Target, the alpha subunit of protocatechuate 3,4-dioxygenase from Spongiactinospora: MGALEGGATAATPTPSQTVGPFFGHALPYPEGPWAVPEDHPGAIELRGRVLDGAGVPVPDALLEICQPGIFGRCPTDPDGRYVFRTARPATYISMLVFARGLLKPVWTRVYLNDDDPFLATLDEPRRATLVARPEDGFYHFDVRLQGEGETVFLAV

Starting minibinder, 68 residues: GKVDVDRILEAMAKGIEAIDPKDLERLFKVFGEEIFYQYYEIFMKALEDKNEEIIENFKTILEKLLNQ

The target site combines strands bearing hydrophobic Phe71, Leu96, Phe98 and Trp107 with charged Glu64, Arg73 and Arg109, bordered by loops. The binder meets it mainly through helices 3 and 4. All structures and outcomes here are computed predictions, not binding measurements.

What does Ile42Leu/Phe58Met, in helices 3 and 4, do to the starting binder?

Result: Predicted affinity is higher, and this design becomes the running best. Binder residue 42 trades the target's Pro105 for Leu96 and Val156, while residue 58 has no consistent target contact before or after. The binder's Lys45 and Asn51 also gain packing. Neither mutation can be credited alone.

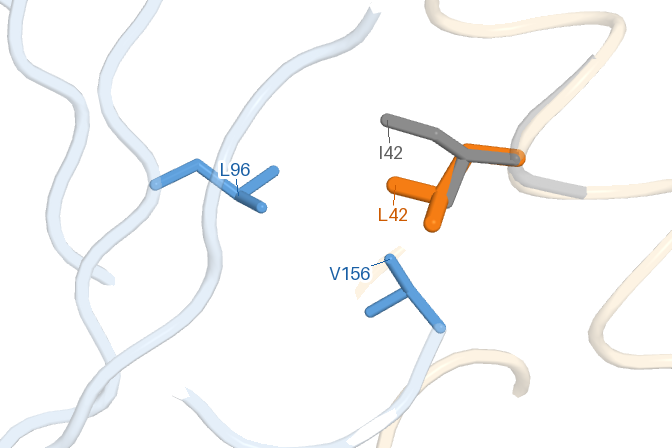
Ile42Leu beside target Leu96 and Val156, with the old side chain gray, the new one orange and target residues blue. Here and below, any dashes link polar atoms that lie close in one sampled model; the text goes by what most predictions agree on, which may be fewer bonds.

How does Leu65Phe, near the end of helix 4, fare?

Result: The modelled interaction gets weaker. Both side chains lie against target Tyr29, Phe71 and Arg73, but the pose shifts and binder Lys64 loses its hydrogen bond to the backbone of target Gly69. The ring may be too bulky, and leucine stays.

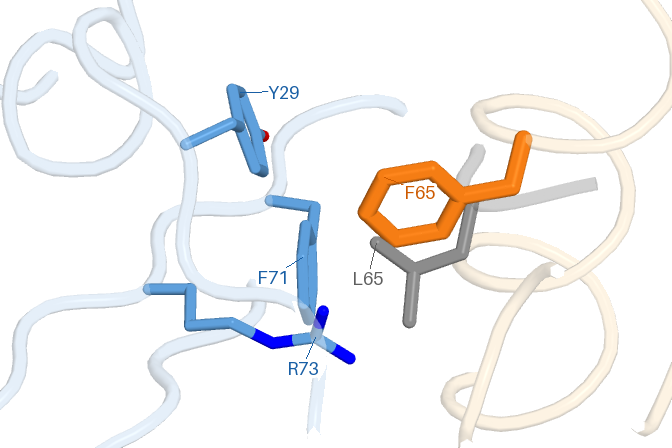
Leu65Phe with target Tyr29, Phe71 and Arg73.

What happens with Thr60Ser in helix 4?

Result: Predicted affinity is far lower. Threonine rests against target Cys66 and Gly69, and serine lacks its methyl group. That packing may matter, but the new design cannot be placed reliably, so the cause is uncertain.

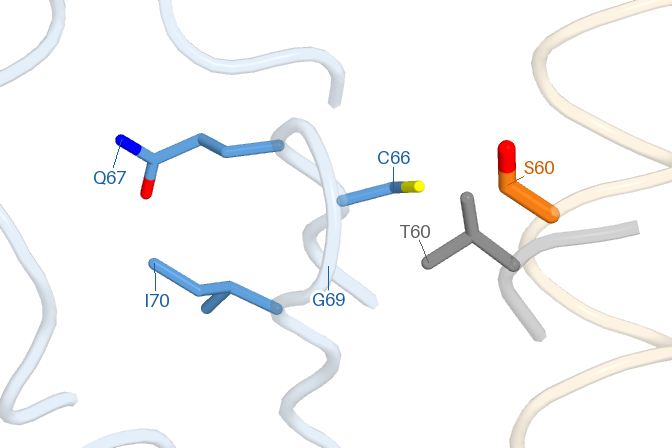
Thr60Ser with target Cys66, Gln67, Gly69 and Ile70.

What about Glu53Gln/Ile54Leu, earlier in that helix?

Result: The modelled interaction gets much weaker. In the running best, Glu53 forms a hydrogen bond with target Tyr92 and a salt bridge with Arg109, and both binder residues touch target Trp107. Losing the charge is a plausible cause, but the mutations come together and yield no trustworthy pose.

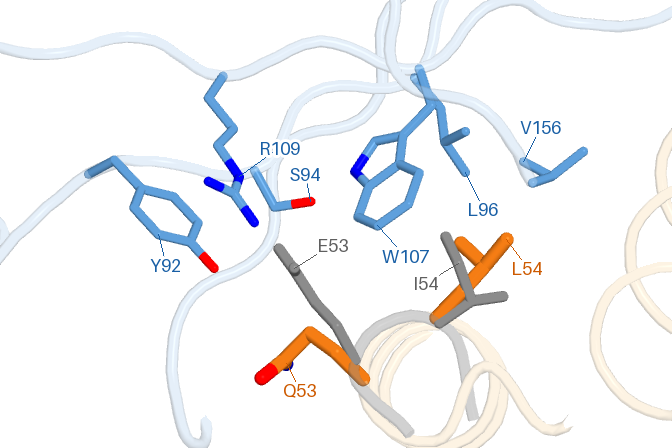
Glu53Gln/Ile54Leu with target Tyr92, Trp107 and Arg109.

How does the binder respond to Ile61Arg in helix 4?

Result: The modelled interaction gets stronger, giving a new running best. Arginine keeps isoleucine's packing against target Phe71 and adds a salt bridge to target Glu64 as the pose shifts. Its long hydrocarbon stem and charged tip appear to suit an aromatic ring beside an acid.

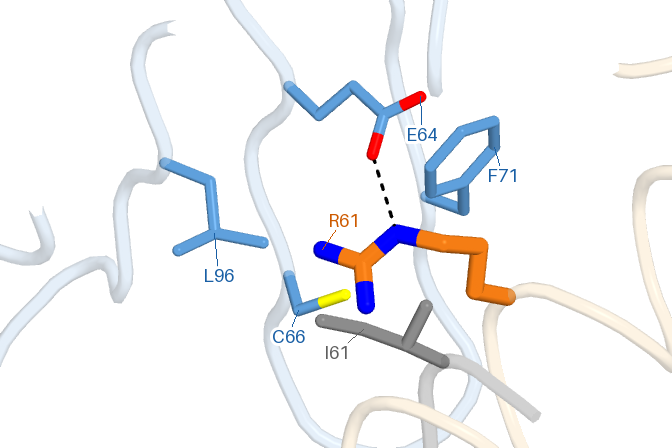
Ile61Arg with target Glu64 and Phe71.

What follows from Glu33Asp/Glu34Leu in helix 3?

Result: Predicted affinity is about the same, and the pair is not kept. Neither acid at binder position 33 engages the target steadily. Leu34 packs against target Phe22, which glutamate only grazes, yet the pair brings no net gain.

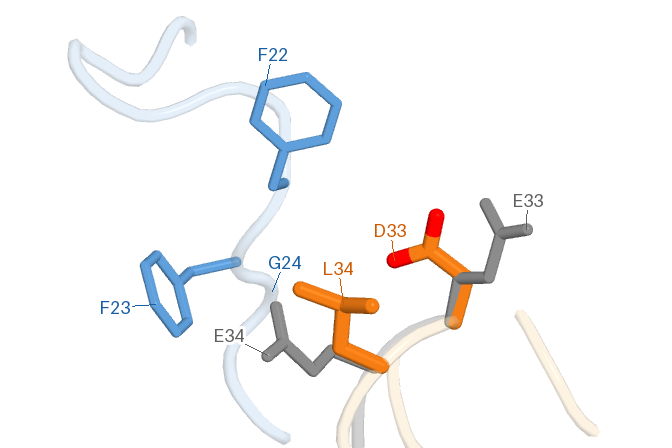
Glu33Asp/Glu34Leu with target Phe22, Phe23 and Gly24.

What does Tyr39His do in helix 3?

Result: Predicted affinity is higher, so histidine joins the running best. Tyr39 hydrogen-bonds to target Glu64 in the starting design, but by now retains only its packing against target Phe98. Histidine makes both contacts, suggesting that its smaller ring places a polar group better.

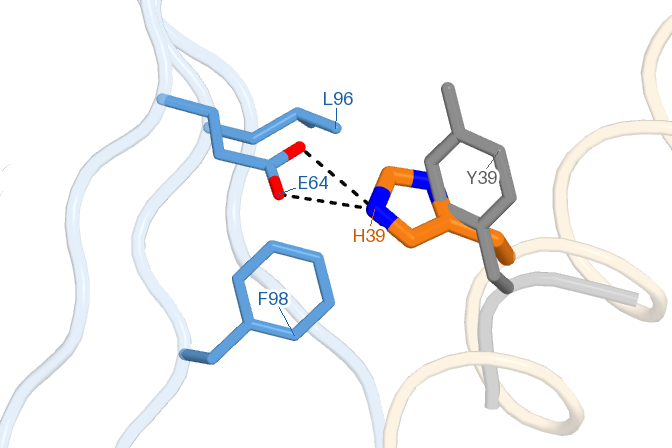
Tyr39His with target Glu64, Leu96 and Phe98.

How does Glu53Asp, a shorter acid in helix 4, compare?

Result: It makes the modelled interaction weaker. Aspartate preserves the salt bridge to target Arg109 and the hydrogen bond to Tyr92, but loses glutamate's hydrogen bond to target Ser94 and its packing against Tyr92. Reach seems to matter alongside charge.

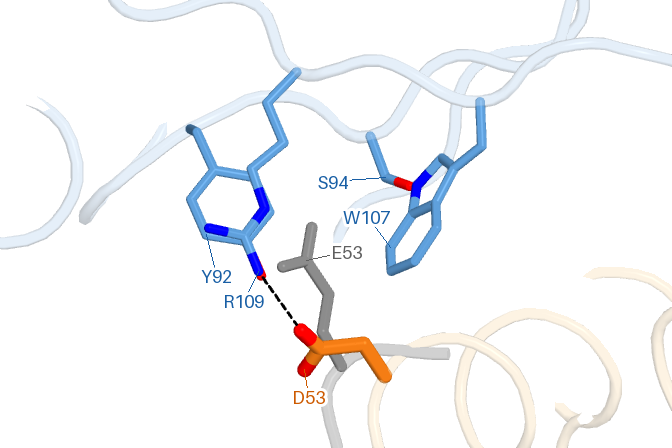
Glu53Asp with target Tyr92, Ser94, Trp107 and Arg109.

What is the effect of Ile54Ser next door?

Result: Predicted affinity is lower. Isoleucine sits against target Trp107, whereas small, polar serine only brushes Trp107 and Val156, probably leaving the ring less covered. Binder Glu53 also loses its hydrogen bond to target Ser94.

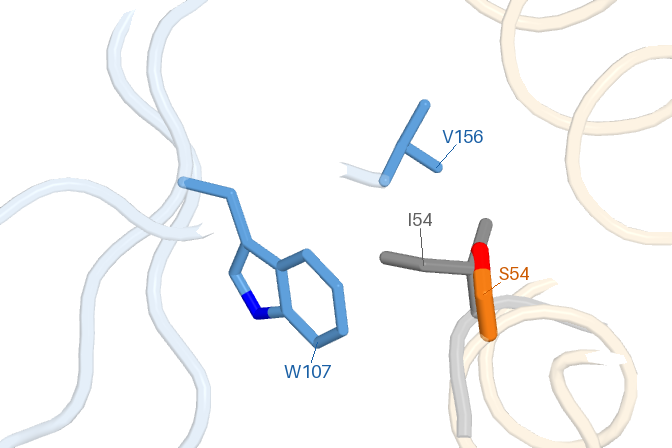
Ile54Ser with target Trp107 and Val156.

And Ile54Leu on its own?

Result: The modelled interaction is essentially unchanged, and isoleucine stays. Leucine packs against target Trp107 too. This points to Glu53Gln as the likely problem in the earlier pair, although the running best has changed since then.

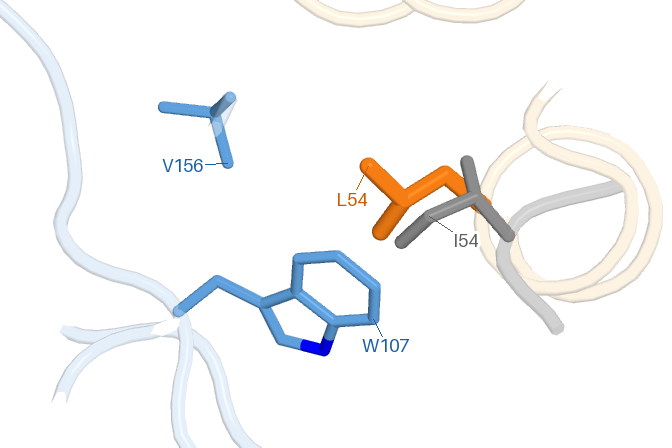
Ile54Leu with target Trp107 and Val156.

What comes of Gln38Phe/Asn51Asp, in helix 3 and the following loop?

Result: Predicted affinity is much lower. Phe38 keeps glutamine's contacts with target Phe98 and Pro105 and reaches Leu96, but binder Leu42 loses that same partner. Asp51 gives up asparagine's packing against target Trp107. Either mutation could be responsible.

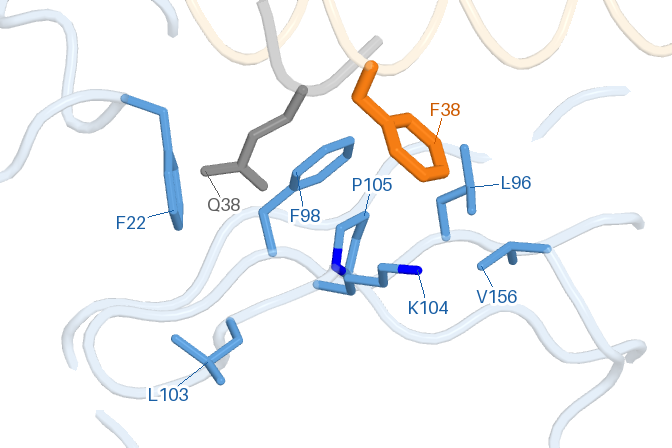
Gln38Phe with target Leu96, Phe98 and Pro105.

How does His39Phe fare in helix 3?

Result: The modelled interaction gets far weaker. Phenylalanine cannot make histidine's hydrogen bond to target Glu64 and scarcely reaches target Phe98. Taken with tyrosine, this suggests that the position needs a well-placed polar group as well as a ring.

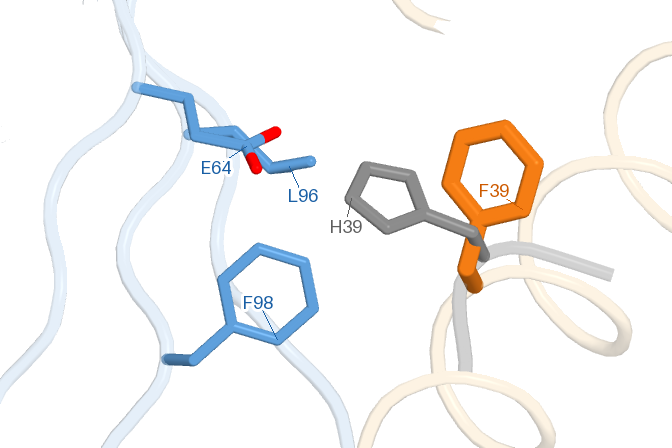
His39Phe with target Glu64, Leu96 and Phe98.

What does Glu53Ala do in helix 4?

Result: This design has far lower predicted affinity. Alanine still touches target Trp107, but the hydrogen bonds to Tyr92 and Ser94 and the salt bridge to Arg109 disappear. Aspartate keeps part of this network, which may explain its smaller penalty.

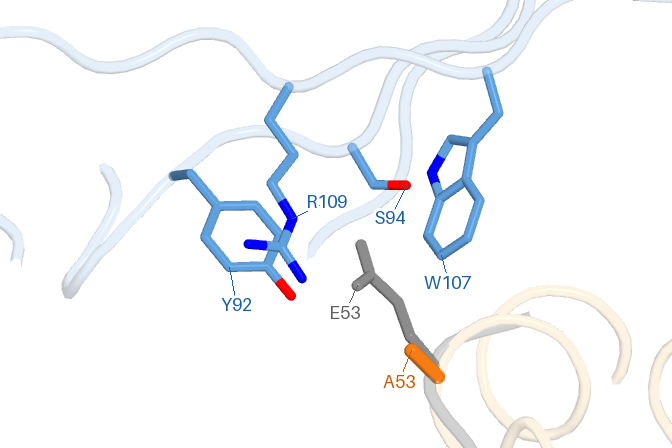
Glu53Ala with target Tyr92, Ser94, Trp107 and Arg109.

What happens with Leu65Asp in the same helix?

Result: The modelled interaction gets much weaker. Aspartate forms a salt bridge with target Arg73 in place of leucine's packing against Tyr29, Phe71 and Arg73. The binder shifts and loses the hydrogen bond from its Val30 backbone to target Arg73. A charge pair apparently cannot replace the nonpolar fit.

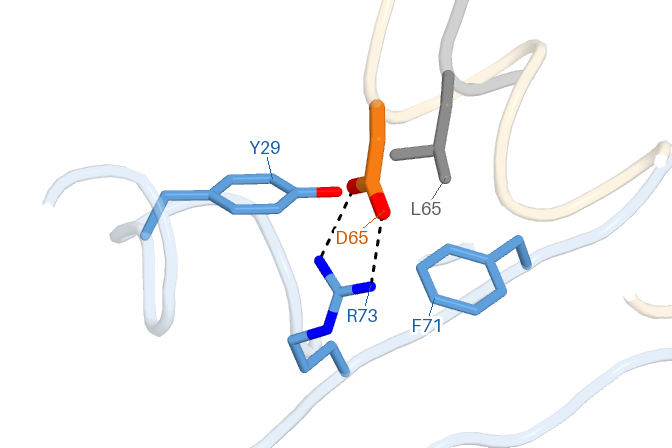
Leu65Asp with target Tyr29, Phe71 and Arg73.

What about Ile35Arg/Arg61Leu, in helices 3 and 4?

Result: Predicted affinity is lower. Binder residue 35 keeps target Phe98 but exchanges Phe22, Phe23 and Ala26 for Leu27. Binder residue 61 keeps target Phe71 but loses the salt bridge to Glu64. Both changes could contribute, and their effects cannot be separated.

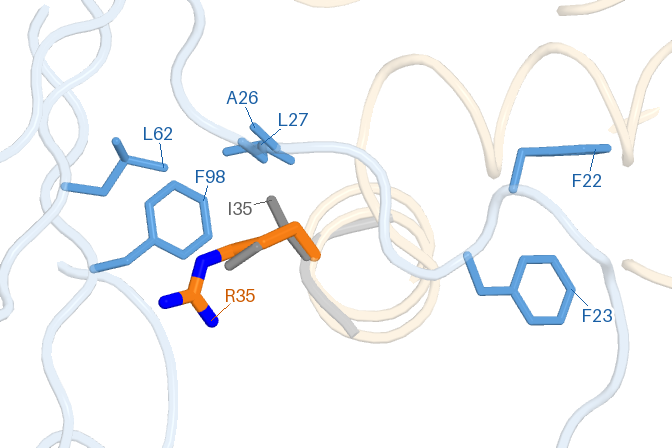
Ile35Arg with target Phe22, Phe23, Ala26, Leu27 and Phe98.

How does Gln68Met, at the binder's tail, compare?

Result: Predicted affinity holds steady, and the mutation is not kept. Glutamine has no lasting target contact, while methionine reaches target Tyr29. Binder Lys64 loses its hydrogen bond to target Gly69, perhaps offsetting that gain.

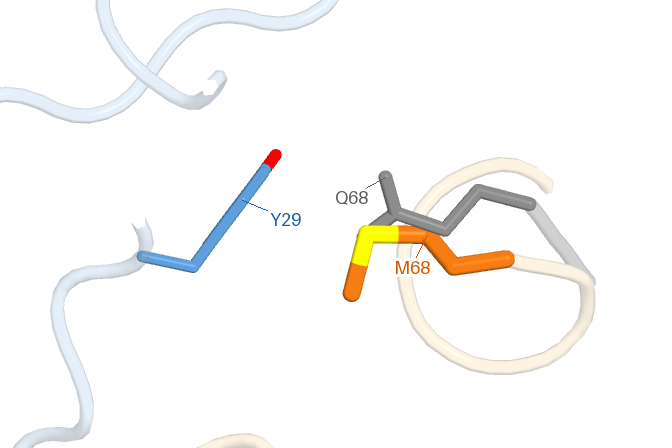
Gln68Met with target Tyr29.

What does Lys29Arg do in helix 2?

Result: The modelled interaction stays much the same, so lysine remains. Although the pose shifts, both side chains only skim the target, lysine at Leu27 and arginine at Phe22, His25 and Ala26.

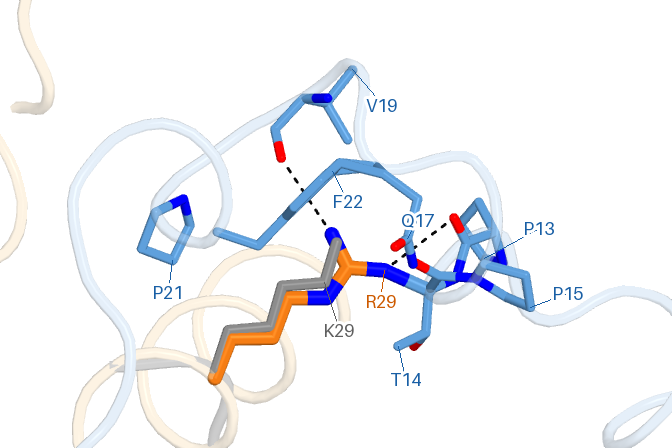
Lys29Arg with target Gln17, Val19, Pro21 and Phe22.

The best design overall carries Tyr39His/Ile42Leu/Phe58Met/Ile61Arg. Its predicted affinity is far higher than that of the starting binder, and its interface is modelled with confidence.

Final sequence: GKVDVDRILEAMAKGIEAIDPKDLERLFKVFGEEIFYQHYELFMKALEDKNEEIIENMKTRLEKLLNQ

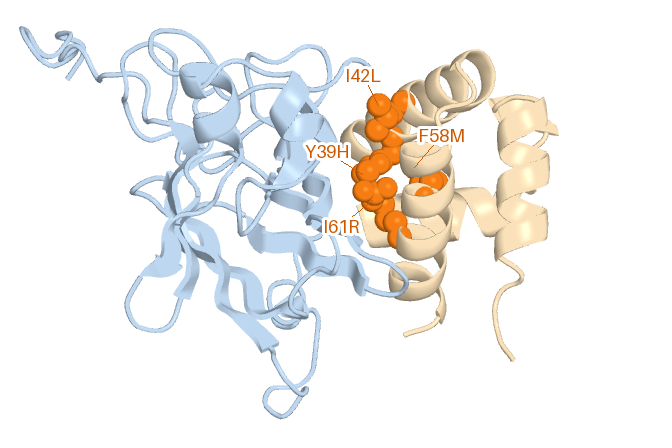
The final complex, with the target pale blue, the binder pale orange and side chains that differ from the start as orange spheres.

Against this target, the predictions favor precisely placed polar groups amid hydrophobic packing. Binder position 53 does best with glutamate, which reaches target Tyr92, Ser94 and Arg109. Histidine at 39 and arginine at 61 both engage target Glu64 while packing against aromatic rings.

Around these, the favored binder has aliphatic side chains: isoleucine or leucine at 54 for target Trp107, and leucine at 65 for target Tyr29, Phe71 and Arg73. Binder Ile35 and Leu42 fit this pattern, though their evidence comes from paired mutations. Threonine is strongly preferred to serine at 60, for uncertain reasons.

The predictions argue against shortening or neutralizing binder Glu53, removing the hydrogen-bonding group at 39, placing serine at 54, or putting phenylalanine or aspartate at 65. The mutations tried at peripheral binder positions 29, 33, 34 and 68 leave predicted affinity about the same, even where they add contact.